# Shaping a minibinder against PrtN

A phenylalanine projects from a helix of the Acinetobacter pyocin activator protein PrtN, its aromatic ring flanked by acidic side chains and a methionine. This patch and the neighboring loops form the target site for a helical minibinder of 71 residues.

Target sequence: MGMQLSTEDYLFMKYRALVVQLDDVCQDYYPHLTKKVVYERANKQEFPFPCFRLDGSQKSPYFVHISELAVMINKRHEMALKDYATFHR

Starting binder sequence: SLSPEERIRQAMYPAFVKLLEEPEYKDLEVTPELFARVFSVLLRRYRENGDPAVFDVDAIVELIKELIAQQ

Predicted starting complex, target first:
């Protein structure tokens, strides 16, 4: 097949949305974190992608744009490729 | 600035979201094959005809419906 699908394309197909709740992202990619820890990290912007709320309420869930999730995934993959090359010289 | 390919992809996302909101299409699986086919048609129209509708979300929704019907 001739088309190159990006990480973002696959994330869109998975989540069926451009903006995804952080809870759903973490169930998939950070299953070891408790909900409390997830929200603490989001509040401090300690994830490797920006987390945001859609309004000013402190009770609102955090969201992630799939483009930023894709950037993080691609960056981590790139880092792993460098490590792999180092150990297999 | 965004390339035409990236502008098309950026328009395809909201087009699929809008389509999935329709009752007839709410269970549609957006497969890599369907996604790639839609992209290929839009890119061909842009490159061959300069068709500005390739960036229009509503026009893309109608194209997706046509391609699904051709099955």
């Amino acid at each position: 097949m001739g088309m190159q699908l990006s990480t973002e394309d696959y994330l869109f197909m998975k989540y069926r949305a451009l903006v995804v709740q952080l809870d759903d992202v973490c169930q998939d990619y950070y299953p070891h974190l408790t909900k409390k820890v997830v929200y603490e990290r989001a509040n401090k912007q300690e994830f490797p992608f920006p987390c945001f709320r859609l309004d000013g309420s402190q009770k609102s869930p955090y969201f992630v744009h799939i483009s930023e999730l894709a950037v993080m995934i691609n960056k981590r993959h790139e880092m792993a490729l460098k490590d792999y090359a180092t150990f297999h010289r | 600035s965004l390339s035409p390919e990236e502008r098309i992809r950026q328009a395809m996302y909201p087009a699929f979201v809008k389509l999935l909101e329709e009752p007839e299409y709410k269970d549609l699986e957006v497969t890599p094959e369907l996604f790639a086919r839609v992209f290929s048609v839009l890119l061909r129209r842009y490159r061959e005809n300069g068709d500005p509708a390739v960036f229009d979300v509503d026009a893309i929704v109608e194209l997706i419906k046509e391609l699904i019907a051709q099955q």

All structures and changes in binding described here are computed predictions, not laboratory measurements.

In the starting model, Tyr13, Phe16 and Val17 of the binder's first helix gather around that phenylalanine, target Phe12. The binder's following loop passes target Arg16, and its second helix lies against target Met3, Leu5 and Met13. Each variant is built from and compared with the reference, meaning the best design so far.

## Histidine, aspartate and glutamine in place of Arg9, Gln10 and Leu20

These mutations all fall in the binder's first helix. Arg9 forms a salt bridge with target Asp9, Gln10 has no consistent partner, and Leu20 rests against target Arg16.

The modelled interface deteriorates sharply, and the starting design remains the reference. The variant cannot be placed reliably on the target. Trading a salt bridge for extra negative charge near an acidic patch is a plausible cause, although lost leucine packing may also contribute.

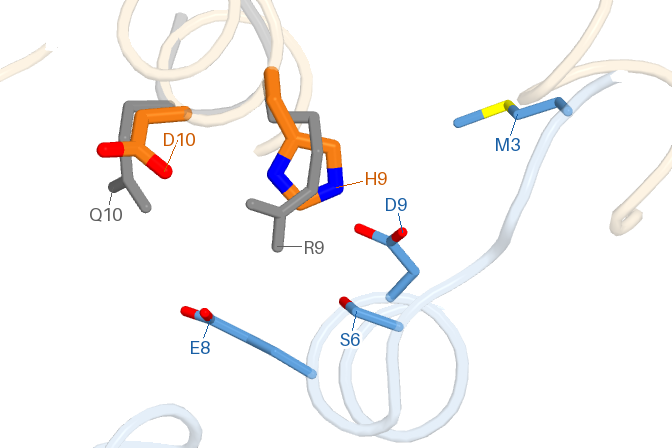
Histidine and aspartate in place of binder Arg9 and Gln10, overlaid on the reference near target Met3, Ser6, Glu8 and Asp9, with old side chains gray, new ones orange and target residues blue. The close-ups each come from a single predicted structure, whose polar contacts are dashed; the text follows the consensus of the predictions, so the two can differ.

## Glutamate in place of Gln70

Gln70 lies at the end of the binder's third helix and makes no lasting contact with PrtN.

Glutamate here is predicted to be neutral and is not kept. It finds no partner either, so its charge is probably too remote to matter.

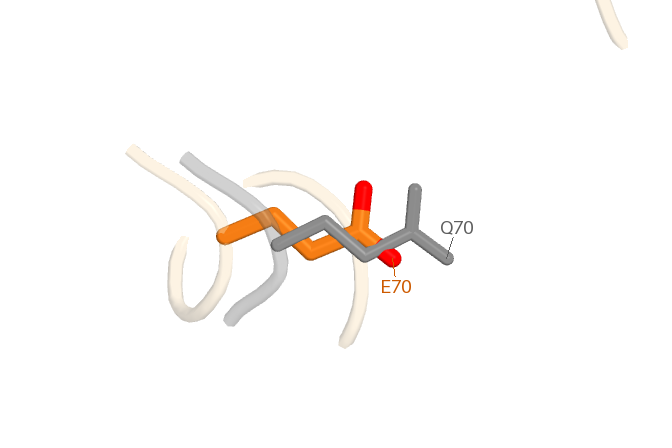
Glutamate in place of binder Gln70, with no target residue near enough to show.

## Glutamate in place of Leu28

Leu28, in the binder loop, forms a hydrogen bond to target Arg16 through its backbone.

With glutamate, the modelled interface holds steady, and the reference stands. The hydrogen bond survives, though binder Pro32 loses contact with target Leu5. A bond made by the main chain can persist when the side chain changes, which likely explains the tolerance.

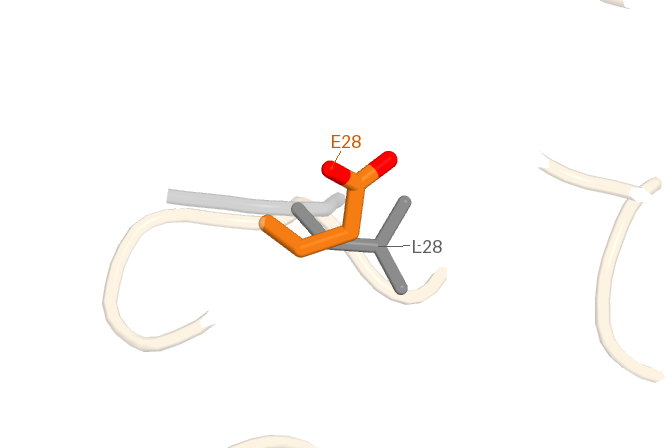
Glutamate in place of binder Leu28, with no target residue near enough to show.

## Leucine and tryptophan in place of Arg9 and Tyr13

Binder Arg9 pairs with target Asp9. One turn along, Tyr13 nestles among target Glu8, Asp9, Phe12 and Leu18, hydrogen bonding to both the side chain and backbone of that aspartate.

The pair is predicted to be strongly deleterious and is discarded. No dependable binding geometry emerges. Leucine cannot form a salt bridge, and tryptophan is bulkier than tyrosine and lacks its hydroxyl, so either could upset the bonding around target Asp9.

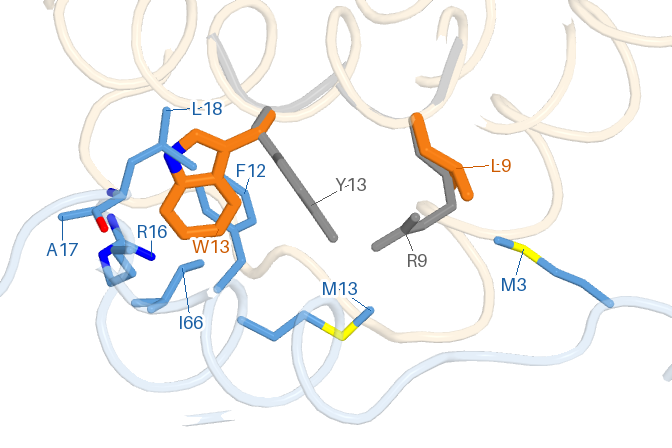
Leucine and tryptophan in place of binder Arg9 and Tyr13, overlaid on the reference near target residues including Met3, Phe12, Met13 and Leu18.

## Serine and methionine in place of Tyr13 and Ala36

Here the binder tyrosine that spans target Asp9 and Phe12 shrinks to serine. Ala36, which only grazes target Met3 from the binder's second helix, grows to methionine.

A large deterioration of the modelled interface follows, and neither mutation is kept. The binder's position becomes uncertain. Serine is probably too short to reproduce the tyrosine's contacts, but its effect cannot be separated from that of methionine.

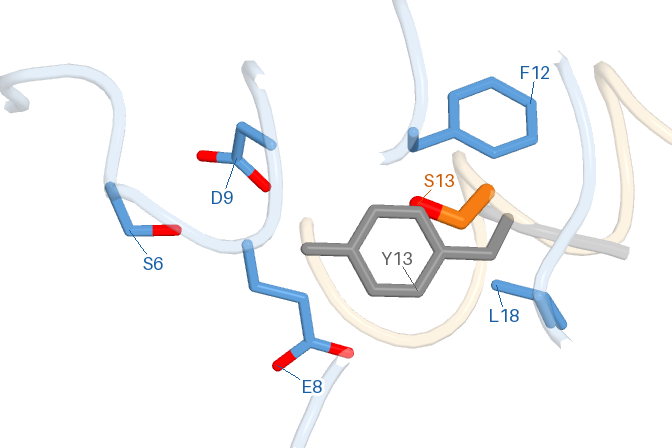
Serine in place of binder Tyr13, beside target Ser6, Glu8, Asp9, Phe12 and Leu18.

## Arginine, serine and alanine in place of Tyr13, Thr31 and Pro32

The same tyrosine now changes along with two residues where the binder loop enters the second helix. Thr31 brushes target Met13, while Pro32 sits against target Leu5, Tyr10 and Met13.

This combination is predicted to be highly deleterious, leaving the reference unchanged. The model settles on no trustworthy arrangement, perhaps because packing is disturbed on both contacting helices at once.

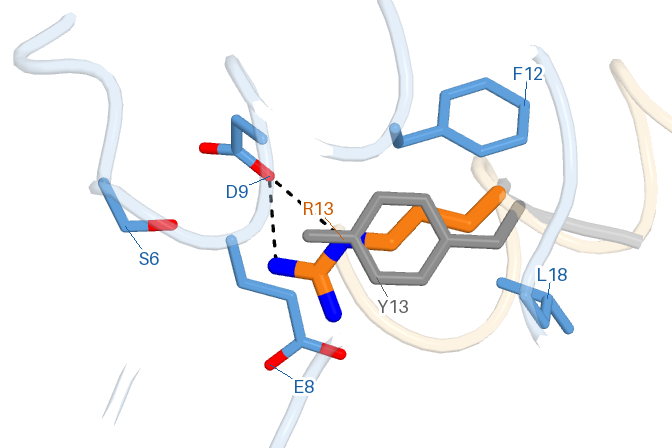
Arginine in place of binder Tyr13, near target Ser6, Glu8, Asp9, Phe12 and Leu18.

## Glutamine in place of Ala36

Binder Ala36, on the second helix, has only a methyl side chain and scarcely reaches target Met3.

The modelled interface improves, and the glutamine variant becomes the reference. Gln36 hydrogen bonds to the backbone of target Met3 and lies against target Leu5, while binder Arg9 gains contact with that methionine. Glutamine appears to suit the position because it is long enough to cross the gap and ends in an amide that can pair with a loop's exposed main chain.

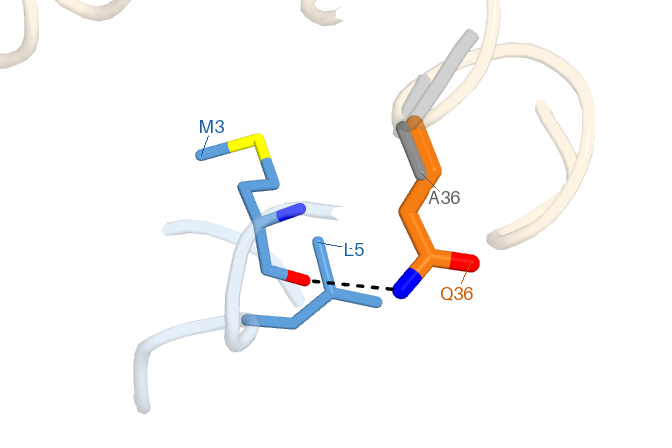
Glutamine in place of binder Ala36, beside target Met3 and Leu5.

## Arginine in place of Tyr13

This variant changes only binder Tyr13, which hydrogen bonds to target Asp9 and also contacts target Glu8, Phe12 and Leu18.

The mutation is predicted to be deleterious, so tyrosine stays. Arginine retains much of the packing and forms salt bridges with target Glu8 and Asp9. Elsewhere, binder Arg9 bonds to the backbone of target Gln4, and binder Gln36 meets target Met3. These gains do not explain the result. Possibly a flexible, charged side chain, costly to strip of water, cannot match a rigid ring with a well-placed hydroxyl.

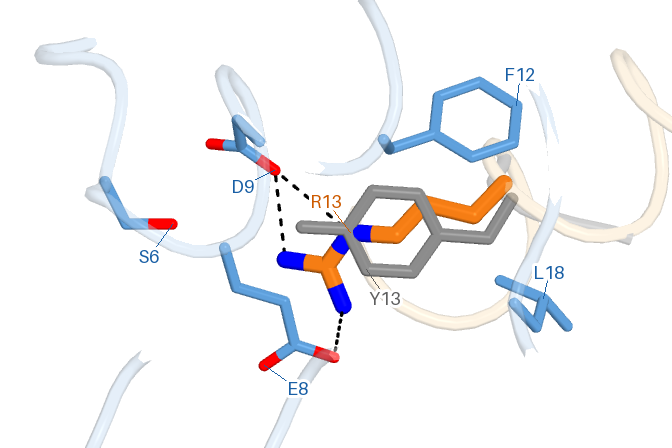
Arginine in place of binder Tyr13, among target Ser6, Glu8, Asp9, Phe12 and Leu18.

## Glutamate in place of Phe16

Phe16, on the binder's first helix, makes an aromatic contact with target Phe12.

With glutamate the modelled interface deteriorates greatly, and the variant is dropped. The new side chain still touches target Phe12, but proximity need not be favorable. A carboxylate probably pays heavily for leaving water to sit against a nonpolar ring.

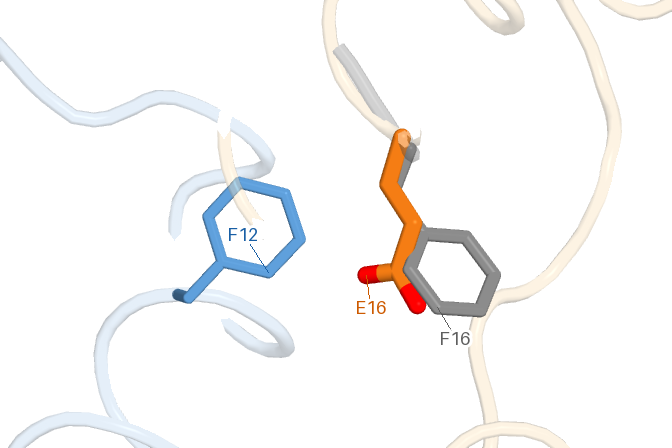
Glutamate in place of binder Phe16, beside target Phe12.

## Glycine and lysine in place of Lys26 and Val30

Both positions belong to the binder loop. The backbone of Lys26 hydrogen bonds to target Arg16, and Val30 lightly touches target Met13 and Arg16.

Together the mutations are predicted to be severely deleterious and are set aside. No well-defined complex results. Glycine may loosen the loop, the new lysine may repel target Arg16, or both.

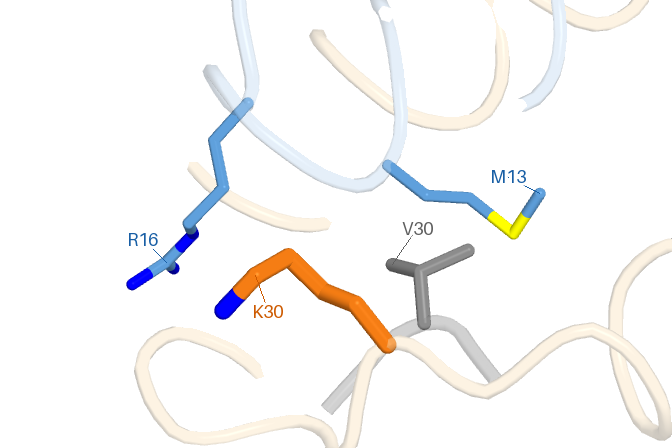
Lysine in place of binder Val30, near target Met13 and Arg16.

## Aspartate and arginine in place of Phe35 and Gln36

On the binder's second helix, Phe35 lies against target Met3, Leu5, Asp9 and Met13. Its neighbor Gln36 bonds to the backbone of target Met3 and touches target Leu5.

The modelled interface deteriorates steeply, so the reference is retained. The variant has no reliable placement. Aspartate would bring charge into a largely nonpolar patch beside target Asp9, a likely penalty, and arginine may fail to preserve the glutamine's hydrogen bond.

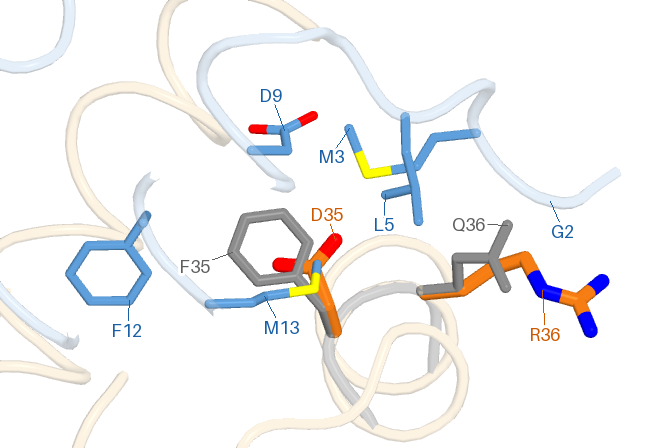
Aspartate and arginine in place of binder Phe35 and Gln36, overlaid on the reference near target Gly2, Met3, Leu5, Asp9, Phe12 and Met13.

## Arginine and alanine in place of Tyr13 and Pro32

In the current reference, binder Tyr13 spans target Asp9 and Phe12, and binder Pro32 rests on target Leu5 and Met13.

The double mutation is predicted to be strongly deleterious and is not adopted. Arginine again pairs with target Glu8 and Asp9, and binder Phe35 gains contact with target Phe12, but alanine hardly reaches the proline's partners. Since arginine alone costs less, proline seems to contribute, through its packing or by steadying the start of the second helix.

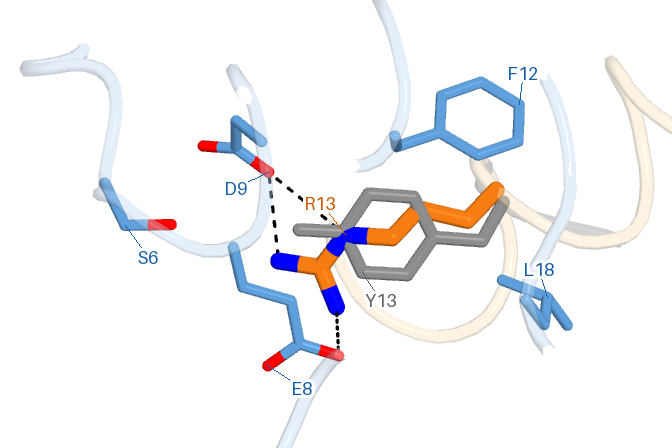
Arginine in place of binder Tyr13, shown with target Ser6, Glu8, Asp9, Phe12 and Leu18.

## Leucine and isoleucine in place of Val17 and Val30

Val17, on the binder's first helix, contacts target Phe12, while Val30 in the binder loop just skims target Met13 and Arg16. Each mutation adds one carbon.

The pair is predicted to be beneficial and joins Gln36 in the reference. Binder Leu17 reaches target Leu18 as well as Phe12, and binder Ile30 settles against target Phe12 and Met13. Fuller nonpolar packing is the likely reason, though each mutation's share is unknown.

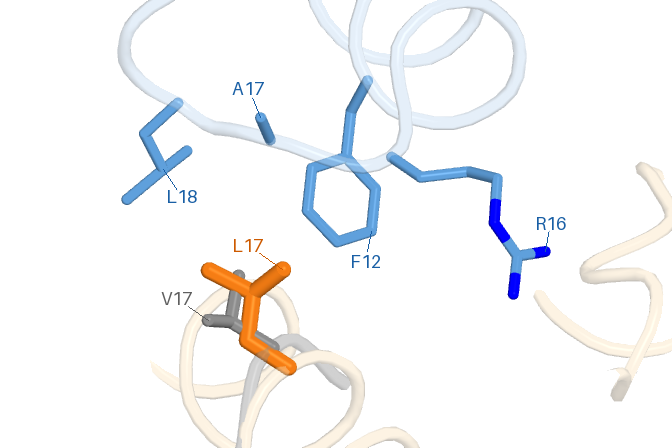
Leucine in place of binder Val17, near target Phe12, Arg16, Ala17 and Leu18.

## Threonine, leucine and asparagine in place of Met12, Phe39 and Ser40

Met12, on the binder's first helix, has no stable target contact. On its second helix, Phe39 leans on target Met3, and Ser40 brushes target Met1 and Gly2.

The modelled interface improves, and all three mutations enter the reference. Binder Thr12 remains without a partner, Leu39 keeps the contact with target Met3, and Asn40 grazes target Gly2 and Met3. Binder Glu5 and Leu43 now also meet that methionine, and binder Arg9 bonds to the backbone of target Gln4. Meanwhile, binder Pro32 and Phe35 let go of target Leu5 and Met3, respectively. The target's N-terminal segment seems to settle differently, an effect that cannot be assigned to any single mutation.

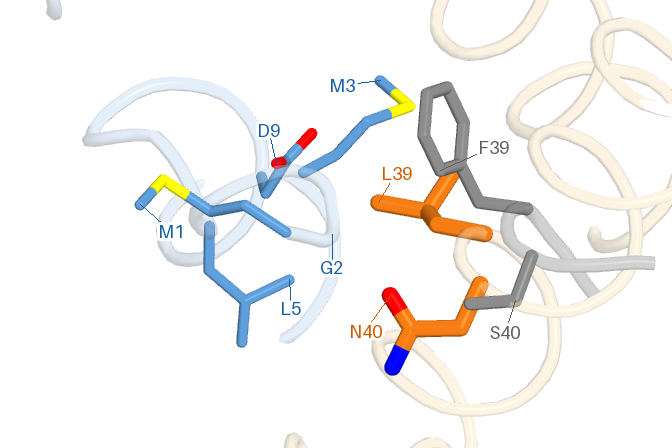
Leucine and asparagine in place of binder Phe39 and Ser40, near target Met1, Gly2, Met3, Leu5 and Asp9.

## Phenylalanine in place of Leu20

Leu20, late in the binder's first helix, lies against target Arg16.

Phenylalanine is predicted to be neutral, and leucine is retained. The ring touches the same arginine and gains no new partner, suggesting room for extra bulk but little reward for it.

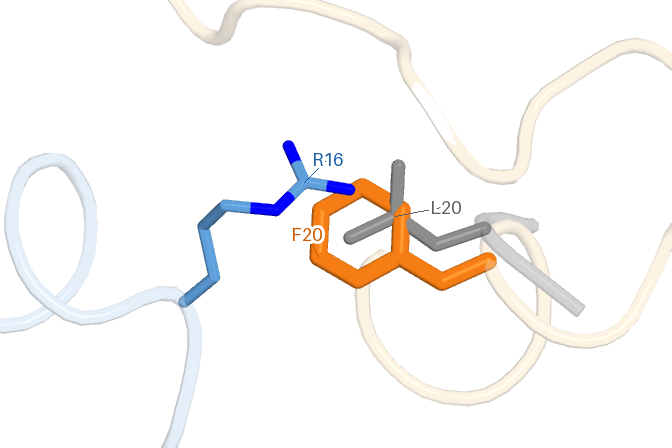
Phenylalanine in place of binder Leu20, beside target Arg16.

## Phenylalanine in place of both Leu17 and Leu20

These leucines sit a turn apart on the binder's first helix, with Leu17 against target Phe12 and Leu18, and Leu20 against target Arg16.

The modelled interface deteriorates, and both leucines stay. The rings preserve the earlier contacts, and binder Phe17 adds target Ala17, so lost contacts are not the explanation. Because the mutation at position 20 is neutral alone, the ring at 17 probably fits poorly, either by itself or beside the other new ring.

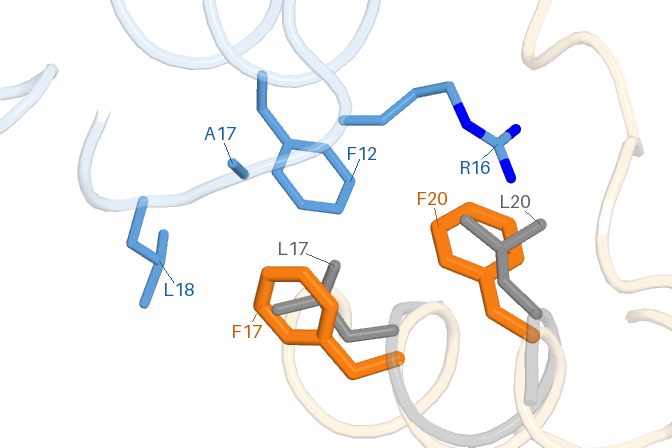
Phenylalanine in place of binder Leu17 and Leu20, near target Phe12, Arg16, Ala17 and Leu18.

## The resulting design

The best design carries Thr12, Leu17, Ile30, Gln36, Leu39 and Asn40. Its interface is modelled with confidence and improves greatly on that of the starting design.

Final binder sequence: SLSPEERIRQATYPAFLKLLEEPEYKDLEITPELFQRVLNVLLRRYRENGDPAVFDVDAIVELIKELIAQQ

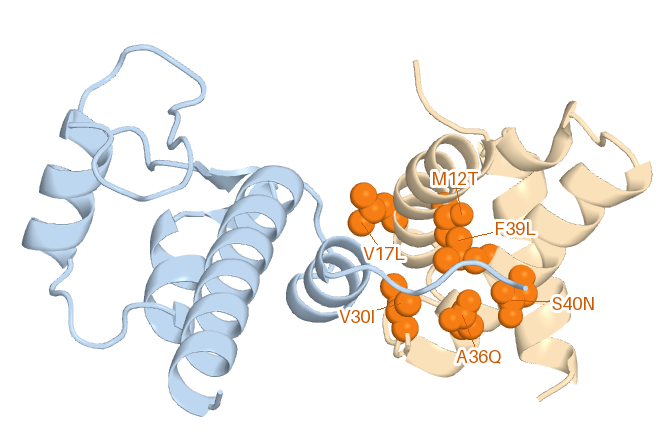
The final complex, with the target pale blue, the binder pale orange and side chains that differ from the start as orange spheres.

The predictions favor a binder that covers target Phe12 and Met13 with nonpolar side chains: phenylalanine at binder positions 16 and 35, proline at 32, and leucine at 17 together with isoleucine at 30. At target Asp9, they favor binder Tyr13, which combines packing with hydrogen bonding. They also support keeping binder Arg9 for its salt bridge, although the evidence for it, as for Phe35, comes from combined mutations.

Along the target's N-terminal segment, the favored binder offers glutamine at 36 to bond with the backbone, and leucines at 39 and 43 to cover target Met3. At target Arg16, it supplies backbone hydrogen bonds from positions 26 and 28, with leucine or phenylalanine at 20.

The models argue against placing charge on the nonpolar patch, replacing binder Tyr13 even to gain salt bridges, and putting aromatic rings at both 17 and 20.